# Mutations in an antibody Fv against a peptidoglycan-binding domain

The target was a peptidoglycan-binding domain-containing protein from Streptosporangiaceae.

Target sequence: MKAGAPRPGGGTSPATGGQVPAFPGRLLKYPPITRGDDVRRWQKQAKALGYQLNVDGAYGPASRAVCRKIQRAAGLGDDGIVGKLTWRATFAAKPK

Starting Fv, with VH and VL each numbered sequentially: VH: QVQLVQSGAEVRKPGASVKVSCKASGDSFNDYAYSWVRQAPGQGLEWMGGIVPLLNLANYAQAFQGRVTITANESTSTAYMELSSLRSEDTAIYYCARRDLGRREFDYWGAGTLVTVSS VL: DIQMTQSPSTLSASIGDRVTITCRASEGIDNYLAWYQQKPGKAPKLLIYKASSLQSGAPSRFSGSGSGTDFTLTISSLQPDDFATYYCQQGYGLSWTFGGGTKLEIK

Computed backbone of the complex, before any changes:
């Protein structure tokens, strides 16, 4: 794990994990509402994938519902909690 | 009815690449995910990887990471698997298999594509 | 990747026998396990999903049990159509695996 180092800039590659941001080290979940820039980053990616979701930095019921959709599509358990595997799947997915 | 129609048999030399296609029909392409599973002669089934076209998300088995690329074309309802740096042990039947989103099992399979790698 | 150890690799049995095939995961996979039947020259066919749910159209003599790491497929009374190779498959996480297979032969 490289603290503080940015990922290398390069051409976009297929969903291989090469552009996946580091997992923030905490679960994003509701309840209670998880707040922060890591939530905002996750929300921004989910919206880019085409999900209806406000990018407000607050992981609430709408965030949980979108998380479960992504989890089901990726073949993960759909507990609505963004852990390491859900984070990887969300950022390895590509907007069309 | 649901069908997965795969491209025809291929013969390649070691070091080459091969790309196999799987055209899906009978259902909406984006409601499903597609995997590639191979079987060498007399051997068992080996999951290579899969794609979720809705998310443009591909995942690969560790053994194939770096050699396999799985893609999908939504407009033609077709999934693809490309395997590079072929070796003789890559001689196998390559199946495509479909799962519902939210499921973990493959309920529909193609008939398979034989890829023969020989010098 | 999670390894799936399937046993036995070959099993000889007679029509009417009760047959049990086992599969063990290298780590816990909850109930995310499927069983497939494959006949020579054919693609695999789904029999059991979620460890114990019978696929629509599969004969009721097939049943599955287990959770966590240890799973079984049982055929209650073997029929001629059941001579085939059987595979387990785990669907836990993002990387999936099959067991090595069990070839069921007529005795």
């Amino acid at each position: 794990m490289k603290a503080g180092a940015p990922r290398p800039g390069g051409g976009t590659s297929p969903a291989t994990g090469g552009q996946v941001p580091a997992f923030p080290g905490r679960l994003l979940k509701y309840p209670p509402i998880t707040r922060g820039d890591d939530v905002r980053r996750w929300q921004k990616q989910a919206k880019a994938l085409g999900y209806q979701l406000n990018v407000d930095g607050a992981y609430g019921p709408a965030s949980r519902a979108v998380c479960r959709k992504i989890q089901r599509a990726a073949g993960l358990g759909d507990d609505g909690i963004v852990g390491k595997l859900t984070w990887r799947a969300t950022f390895a997915a590509k907007p069309k | 009815q649901v069908q997965l129609v795969q491209s025809g048999a291929e013969v390649r030399k070691p070091g080459a690449s091969v790309k196999v296609s799987c055209k899906a029909s009978g259902d909406s392409f984006n409601d499903y995910a597609y995997s590639w599973v191979r079987q060498a002669p007399g051997q068992g089934l080996e999951w290579m990887g899969g794609i979720v076209p809705l998310l443009n998300l591909a995942n690969y088995a560790q053994a194939f990471q770096g050699r396999v690329t799985i893609t999908a074309n939504e407009s033609t309802s077709t999934a693809y698997m490309e395997l590079s740096s072929l070796r003789s042990e890559d001689t196998a039947i390559y199946y495509c298999a479909r799962r519902d989103l939210g499921r973990r099992e493959f309920d529909y399979w193609g008939a398979g594509t034989l890829v023969t790698v020989s010098s | 990747d999670i390894q799936m150890t399937q046993s036995p690799s070959t099993l000889s049995a007679s029509i009417g026998d009760r047959v049990t095939i086992t599969c063990r995961a290298s780590e816990g996979i909850d109930n995310y396990l499927a069983w497939y039947q494959q006949k020579p020259g054919k693609a695999p066919k789904l029999l059991i999903y979620k460890a114990s749910s019978l696929q629509s159209g599969a004969p009721s003599r097939f049943s599955g049990s287990g959770s966590g790491t240890d799973f079984t497929l049982t055929i209650s009374s073997l029929q001629p159509d059941d001579f085939a190779t059987y595979y387990c498959q785990q669907g836990y996480g993002l990387s999936w695996t099959f067991g090595g297979g069990t070839k069921l032969e007529i005795k």

All structures and binding changes came from a model's predictions of each variant's interface, not from measurement.

## VH L54T

VH L54, in CDR-H2, made a backbone hydrogen bond with target K96. With threonine in its place, the mutant was an equally good predicted binder, and the starting design remained the template. VH T54 only grazed target K96, which suggested that neither the leucine nor that bond was essential.

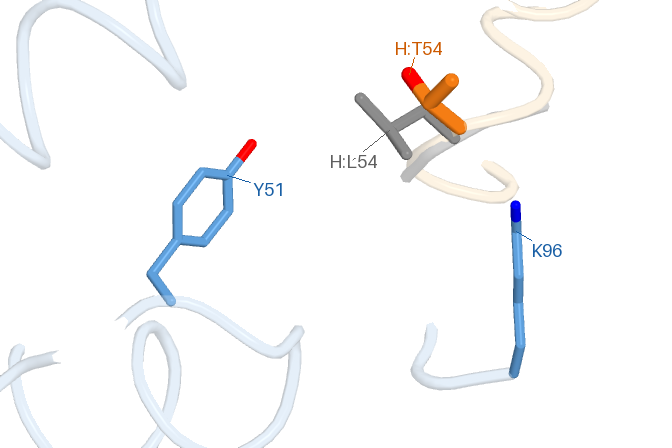
VH L54T beside target Y51 and K96, with the old side chain in gray, the new one in orange and target residues in blue. The close-ups each come from a single predicted structure, whose polar contacts are dashed; a bond that most other predictions lack is treated as absent in the text.

## VH L54D and VL W96L

The same leucine beside target K96 became aspartate, while VL W96, a CDR-L3 residue in faint contact with target G75, became leucine. This mutant was a far poorer predicted binder and could not be placed reliably on the target. Desolvating the new charge or losing the aromatic ring may have been responsible, but the effects were not separated.

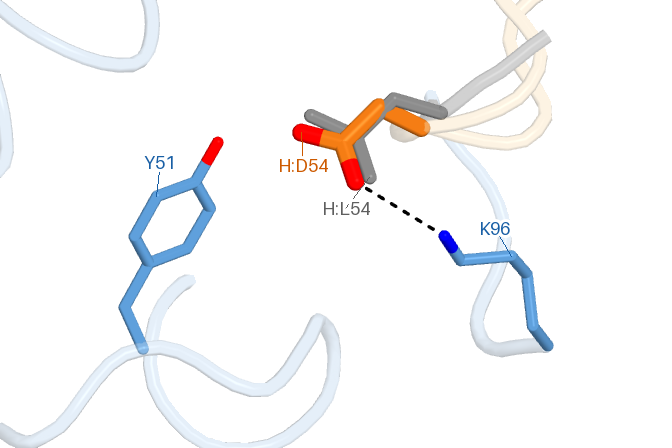
VH L54D with target Y51 and K96.

## VL L94T

In CDR-L3, VL L94 rested against target L76. Exchanging it for threonine gave a poorer predicted binder, with no dependable binding mode. The shorter, more polar side chain probably could not maintain the hydrophobic contact between the leucines.

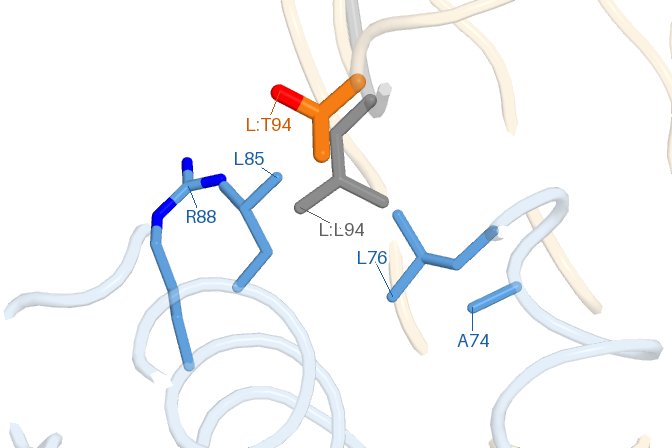
VL L94T overlaid on the template's pose, with target A74, L76, L85 and R88.

## VH N56Y and VH R104I

Tyrosine replaced VH N56, which lay against target K94 from CDR-H2. Isoleucine replaced VH R104 in CDR-H3, which contacted target L76 and hydrogen-bonded to the backbone of target G75 and L76. The result was a much poorer predicted binder of uncertain orientation. Isoleucine's inability to donate side-chain hydrogen bonds offered one explanation, although the bulky tyrosine could also have contributed.

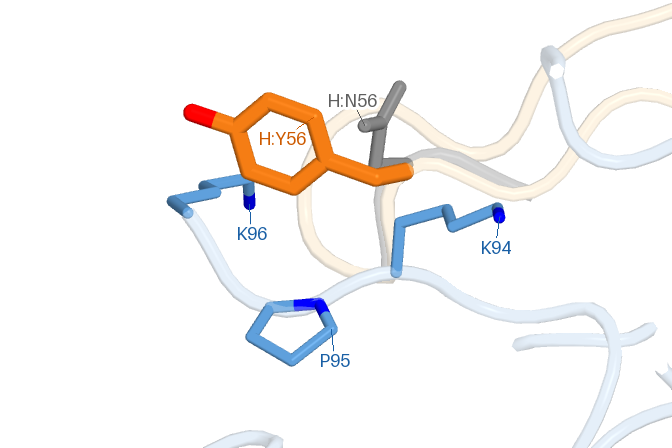
VH N56Y overlaid on the template's pose, with target K94, P95 and K96.

## VH D100P and VL S53N

VH D100 in CDR-H3 became proline, and VL S53 in CDR-L2 became asparagine; neither had touched the target consistently. As a predicted binder, the mutant was comparable to the template and was not retained. The new residues also stayed clear of the target, and VH L101 lost its contact with target A73 at no evident net cost.

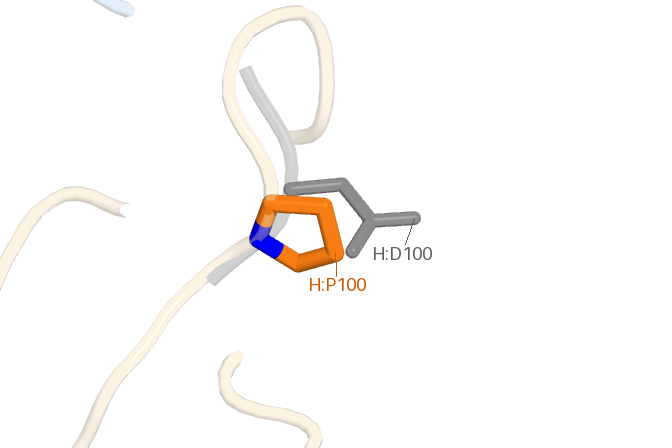
VH D100P, with no target residue near enough to be shown.

## VL L94K

Lysine was substituted for VL L94, the neighbor of target L76. A far poorer predicted binder resulted, and its position on the target was unresolved. Together with the threonine mutant, this suggested that the site needed hydrophobic character, which a long side chain with a charged tip supplied badly.

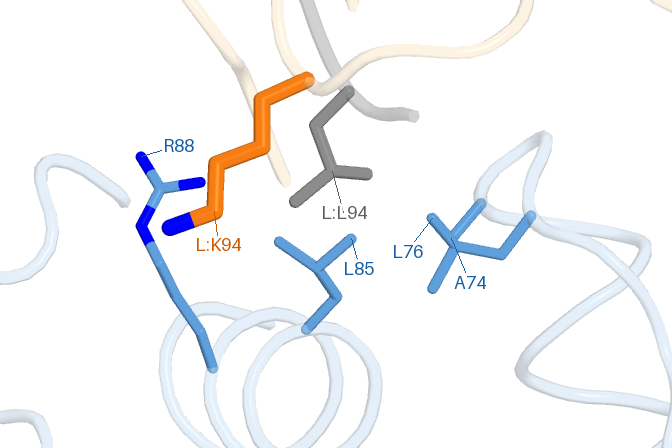
VL L94K overlaid on the template's pose, with target A74, L76, L85 and R88.

## VL W96R

VL W96, which only brushed target G75, was changed to arginine. The mutant was a better predicted binder and became the template. The Fv shifted, and VL R96 hydrogen-bonded to the backbone of target G75. Glycine leaves its backbone accessible, so a long hydrogen-bond donor plausibly suited this target loop better than a rigid indole.

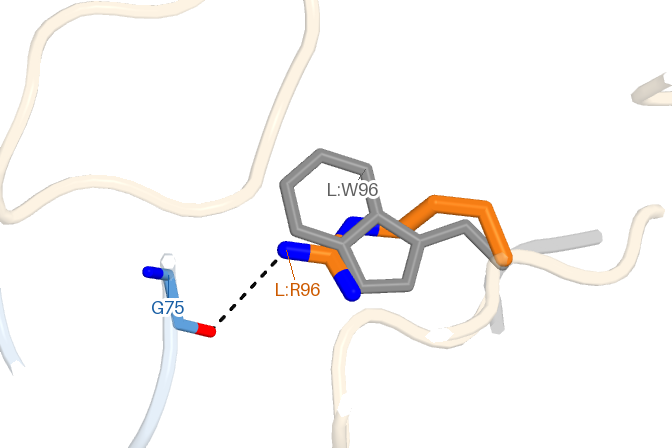
VL W96R with target G75.

## VH A58I

VH A58, in CDR-H2, had no persistent target contact. Mutating it to isoleucine produced a better predicted binder, which was carried forward. VH I58 made no lasting contact either, but the Fv moved and its neighbor VH L57 regained a contact with target A74 seen in the starting design. The benefit was probably indirect, perhaps through the way the larger side chain positioned the loop.

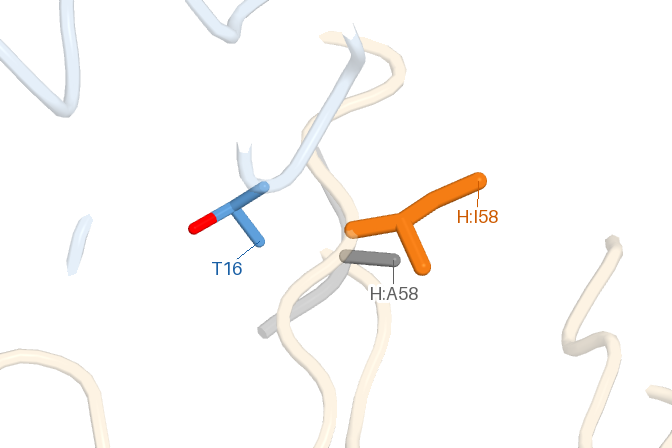
VH A58I with target T16.

## VH R99I

VH R99, in CDR-H3, donated hydrogen bonds to the backbone of target A73 and A74. Isoleucine here made the Fv a much poorer predicted binder. VH I99 did not engage the target, and the complex shifted. Contacts from VH V52, L55 and L57 to target A73, Y51 and A74, respectively, were lost, and new ones elsewhere did not compensate. The arginine had probably anchored the Fv to exposed carbonyls at the end of a target helix.

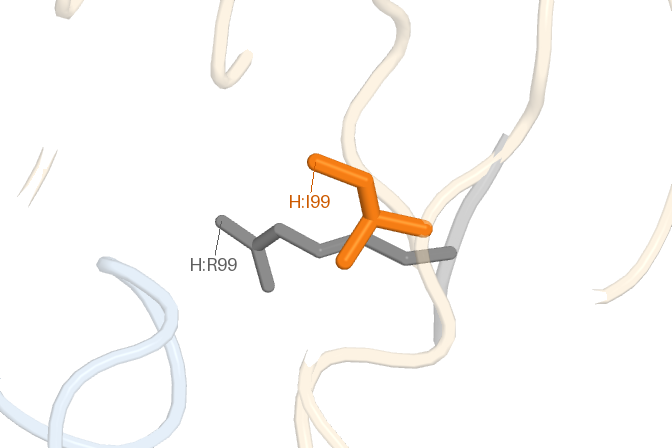
VH R99I, with the template overlaid on the new pose and no target residue near enough to be shown.

## VH N59D and VL L94Y

VH N59, a CDR-H2 residue without a stable target partner, became aspartate. VL L94, by now against target L76 and A89, became tyrosine. The pair yielded a far poorer predicted binder with no well-defined placement. Tyrosine may have been too large or polar for the leucine's site, though the added negative charge could not be excluded as a cause.

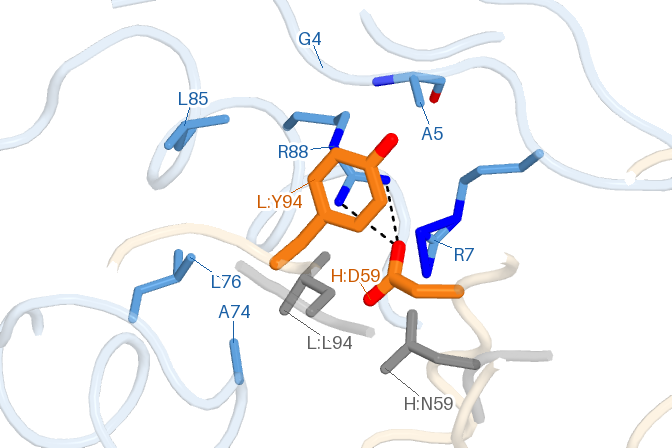
VL L94Y and VH N59D with target G4, A5, R7, A74, L76, L85 and R88.

## VH N30D and VL R96K

Aspartate replaced VH N30, which lightly touched target K96 from CDR-H1, and lysine replaced VL R96, the donor to the target G75 backbone. Relative to the template, this was a poorer predicted binder. Yet VH D30 formed a salt bridge with target K96, and VL K96 kept the bond to target G75. The contacts did not explain the decline.

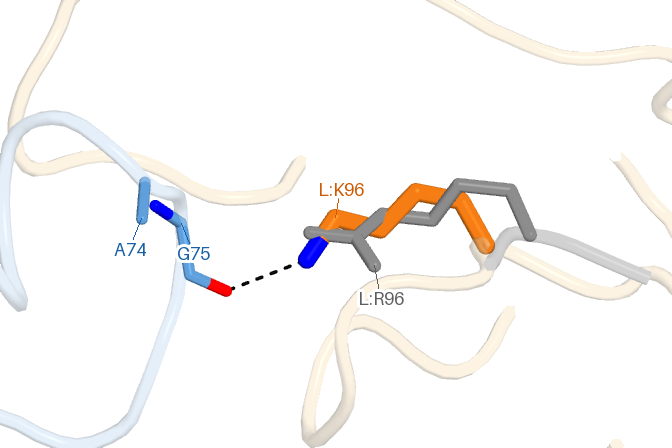
VL R96K with target A74 and G75.

## VH N56R

VH N56, still against target K94, was mutated to arginine. A better predicted binder emerged and served as the next template. VH R56 lay along target K94 and K96, despite the like charge nearby. VH L55 gained contact with target A93, while VH V52 left target A73 and VH P53 lost its backbone hydrogen bond with target K96. Packing between the long side chains may have outweighed these losses and the repulsion.

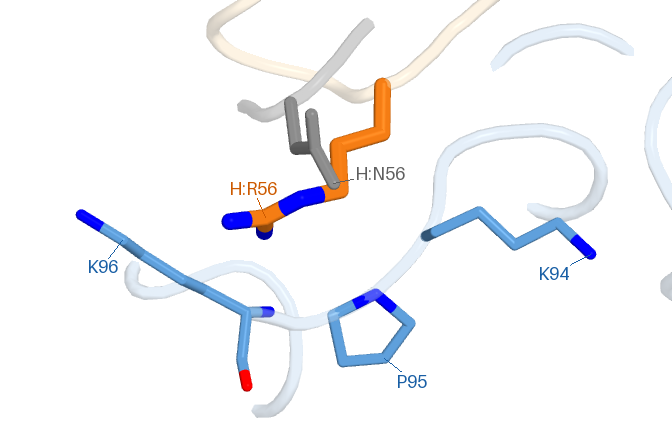
VH N56R with target K94, P95 and K96.

## VH L55W and VL E27R

VH L55, in CDR-H2, sat among target Y51, A73 and A93 and shared a backbone hydrogen bond with target K94. It became tryptophan, while VL E27, outside the interface in CDR-L1, became arginine. The mutant was a much poorer predicted binder, and no reliable complex was obtained. Crowding by the indole seemed the likelier cause, although neither mutation was tested alone.

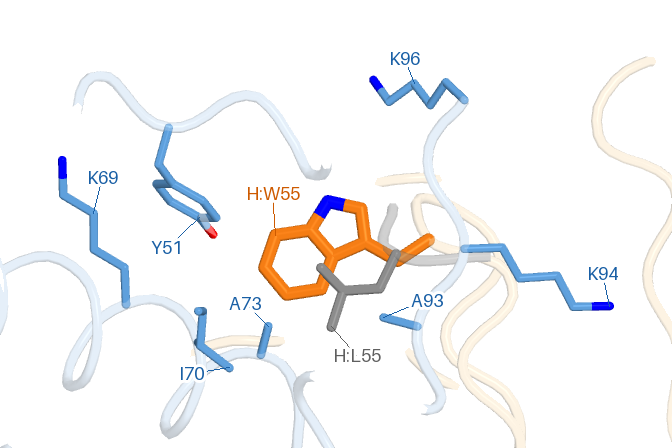
VH L55W with target Y51, K69, I70, A73, A93, K94 and K96.

## VH I58V and VL G93A

VH I58, now skimming target P14 and A15, was shortened to valine. VL G93 in CDR-L3, marginally in contact with target G75, L76 and L85, became alanine. These mutations gave a far poorer predicted binder. VH V58 grazed target S13, and VL A93 made no steady contact. Although VH V52 returned to target A73, VH R99 lost its bond to target A74 and VL R96 its bond to target G75. Either mutation may have displaced these arginines by altering loop geometry.

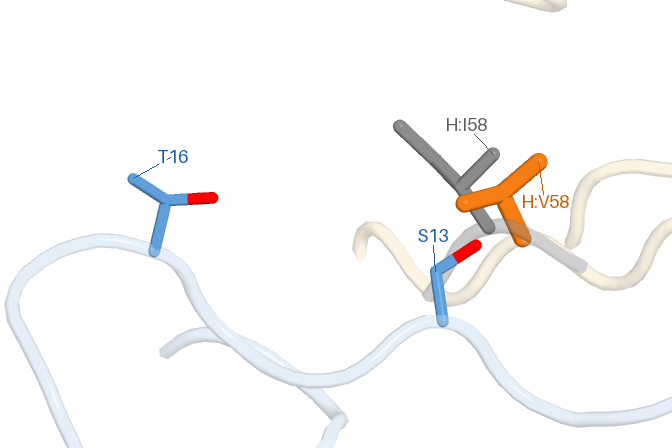
VH I58V with target S13 and T16.

## VL G93D

VL G93, at the edge of target G75, L76 and L85, was changed alone to aspartate. This made a poorer predicted binder. VL D93 kept the same light contacts and VH V52 regained target A73, so the contacts offered no clear reason. The loop may have favored glycine's flexibility, or the charge may have been ill suited to the nearby target leucines.

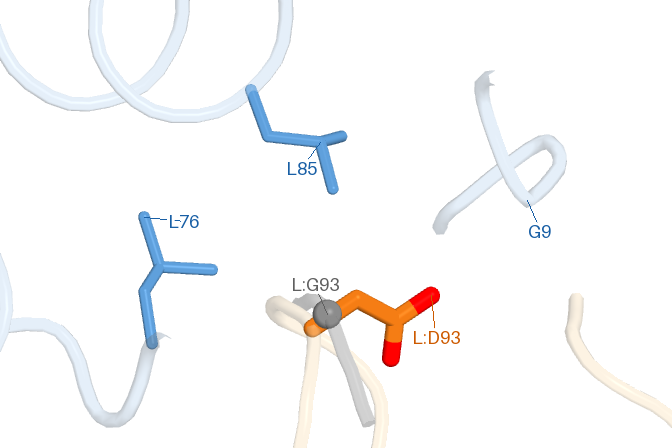
VL G93D with target G9, L76 and L85.

## VH L55D and VH R56K

Aspartate replaced VH L55, which contacted target Y51, A73, A93 and the K94 backbone, and lysine replaced VH R56 alongside target K94 and K96. The Fv became a far poorer predicted binder, lacking a trustworthy orientation. Since lysine preserved the positive charge, the more probable cause was a carboxylate in a hydrophobic site, though this was not isolated.

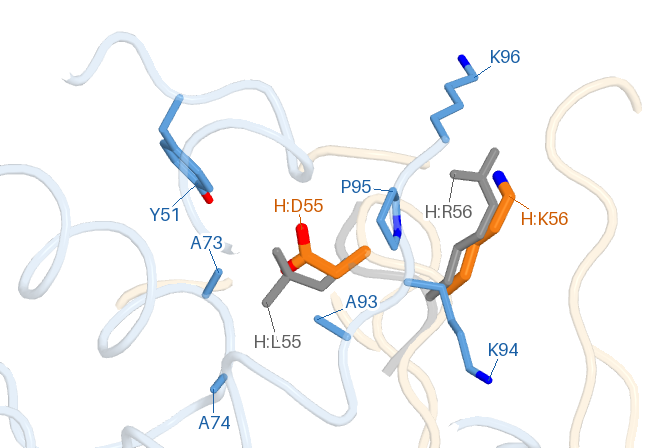
VH L55D and VH R56K overlaid on the template's pose, with target Y51, A73, A74, A93, K94, P95 and K96.

## VH Y34F and VH L101I

VH Y34 in CDR-H1, which made no sustained target contact, became phenylalanine, and VH L101 in CDR-H3, which touched target A73, became isoleucine. The combination was a better predicted binder and was adopted as the template. VH I101 reached both target R72 and A73, while VH F34 stayed off the target. VH V52 recovered target A73, and VH L55 lost target A93. Isoleucine's branching may have fitted the helix surface better, but an indirect effect of phenylalanine remained possible.

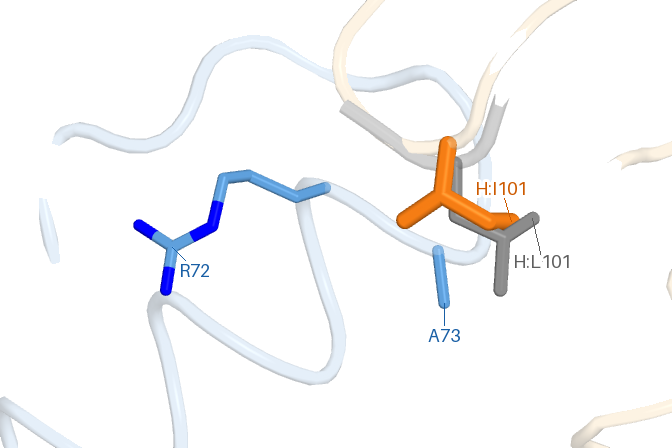
VH L101I with target R72 and A73.

## VH L57G and VH R99V

VH L57 in CDR-H2, which covered target A74, A89, A92 and A93, was reduced to glycine. VH R99, bonded to the backbone of target A73 and A74, became valine. The outcome was a much poorer predicted binder. It adopted a different pose, with VH G57 just reaching target G75 and VH V99 disengaged. Losing the arginine had already been costly on its own, so the leucine's share could not be judged.

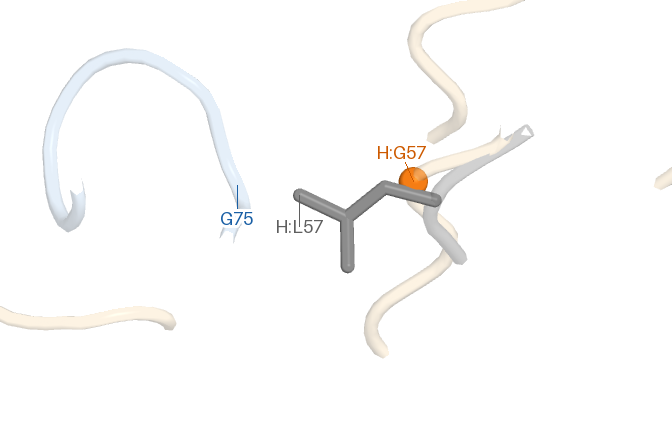
VH L57G with target G75, showing the template overlaid on the new pose.

## The final design and the target's preferences

The best design carried VH Y34F, N56R, A58I and L101I together with VL W96R. It was a far better predicted binder than the starting Fv, and its interface was modelled with confidence.

Final sequence: VH: QVQLVQSGAEVRKPGASVKVSCKASGDSFNDYAFSWVRQAPGQGLEWMGGIVPLLRLINYAQAFQGRVTITANESTSTAYMELSSLRSEDTAIYYCARRDIGRREFDYWGAGTLVTVSS VL: DIQMTQSPSTLSASIGDRVTITCRASEGIDNYLAWYQQKPGKAPKLLIYKASSLQSGAPSRFSGSGSGTDFTLTISSLQPDDFATYYCQQGYGLSRTFGGGTKLEIK

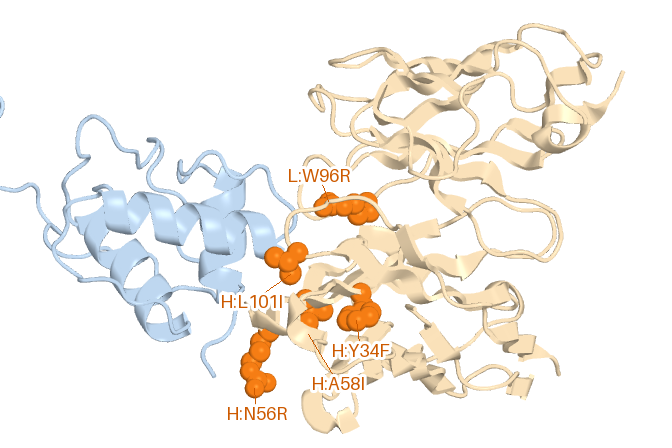
The final complex, with the target in pale blue, the Fv in pale orange and side chains that differ from the start as orange spheres.

The predictions favored long hydrogen-bond donors facing the target backbone where a helix gave way to a loop. VH R99 bonded to target A73 and A74, and VL R96 to target G75, with single mutations supporting arginine at both positions. Nearby, the backbone of VH G102 paired with that of target R72.

Around these bonds, the models favored medium-sized aliphatic side chains: VH L55 against target Y51, A73 and A74; VH L57 over target A74, A89, A92 and A93; VH V52 and I101 at target A73; and VL L94 against target L76, R88 and A89. The evidence was most direct for VL L94. VH R104 and VL Y92 added packing on target L76 and L85, respectively. At the target's tail, VH L55 bonded to the K94 backbone, and arginine was preferred to asparagine at VH 56 despite the target's lysines. VH I58 and VL G93 were also favored, possibly for loop shape.

The predictions argued against replacing VH R99 with an aliphatic residue, placing polar or charged residues at VL 94, or introducing aspartate at VL 93. With less certainty, because the mutations were paired, they also disfavored a bulky or acidic residue at VH 55 and the loss of VH R104.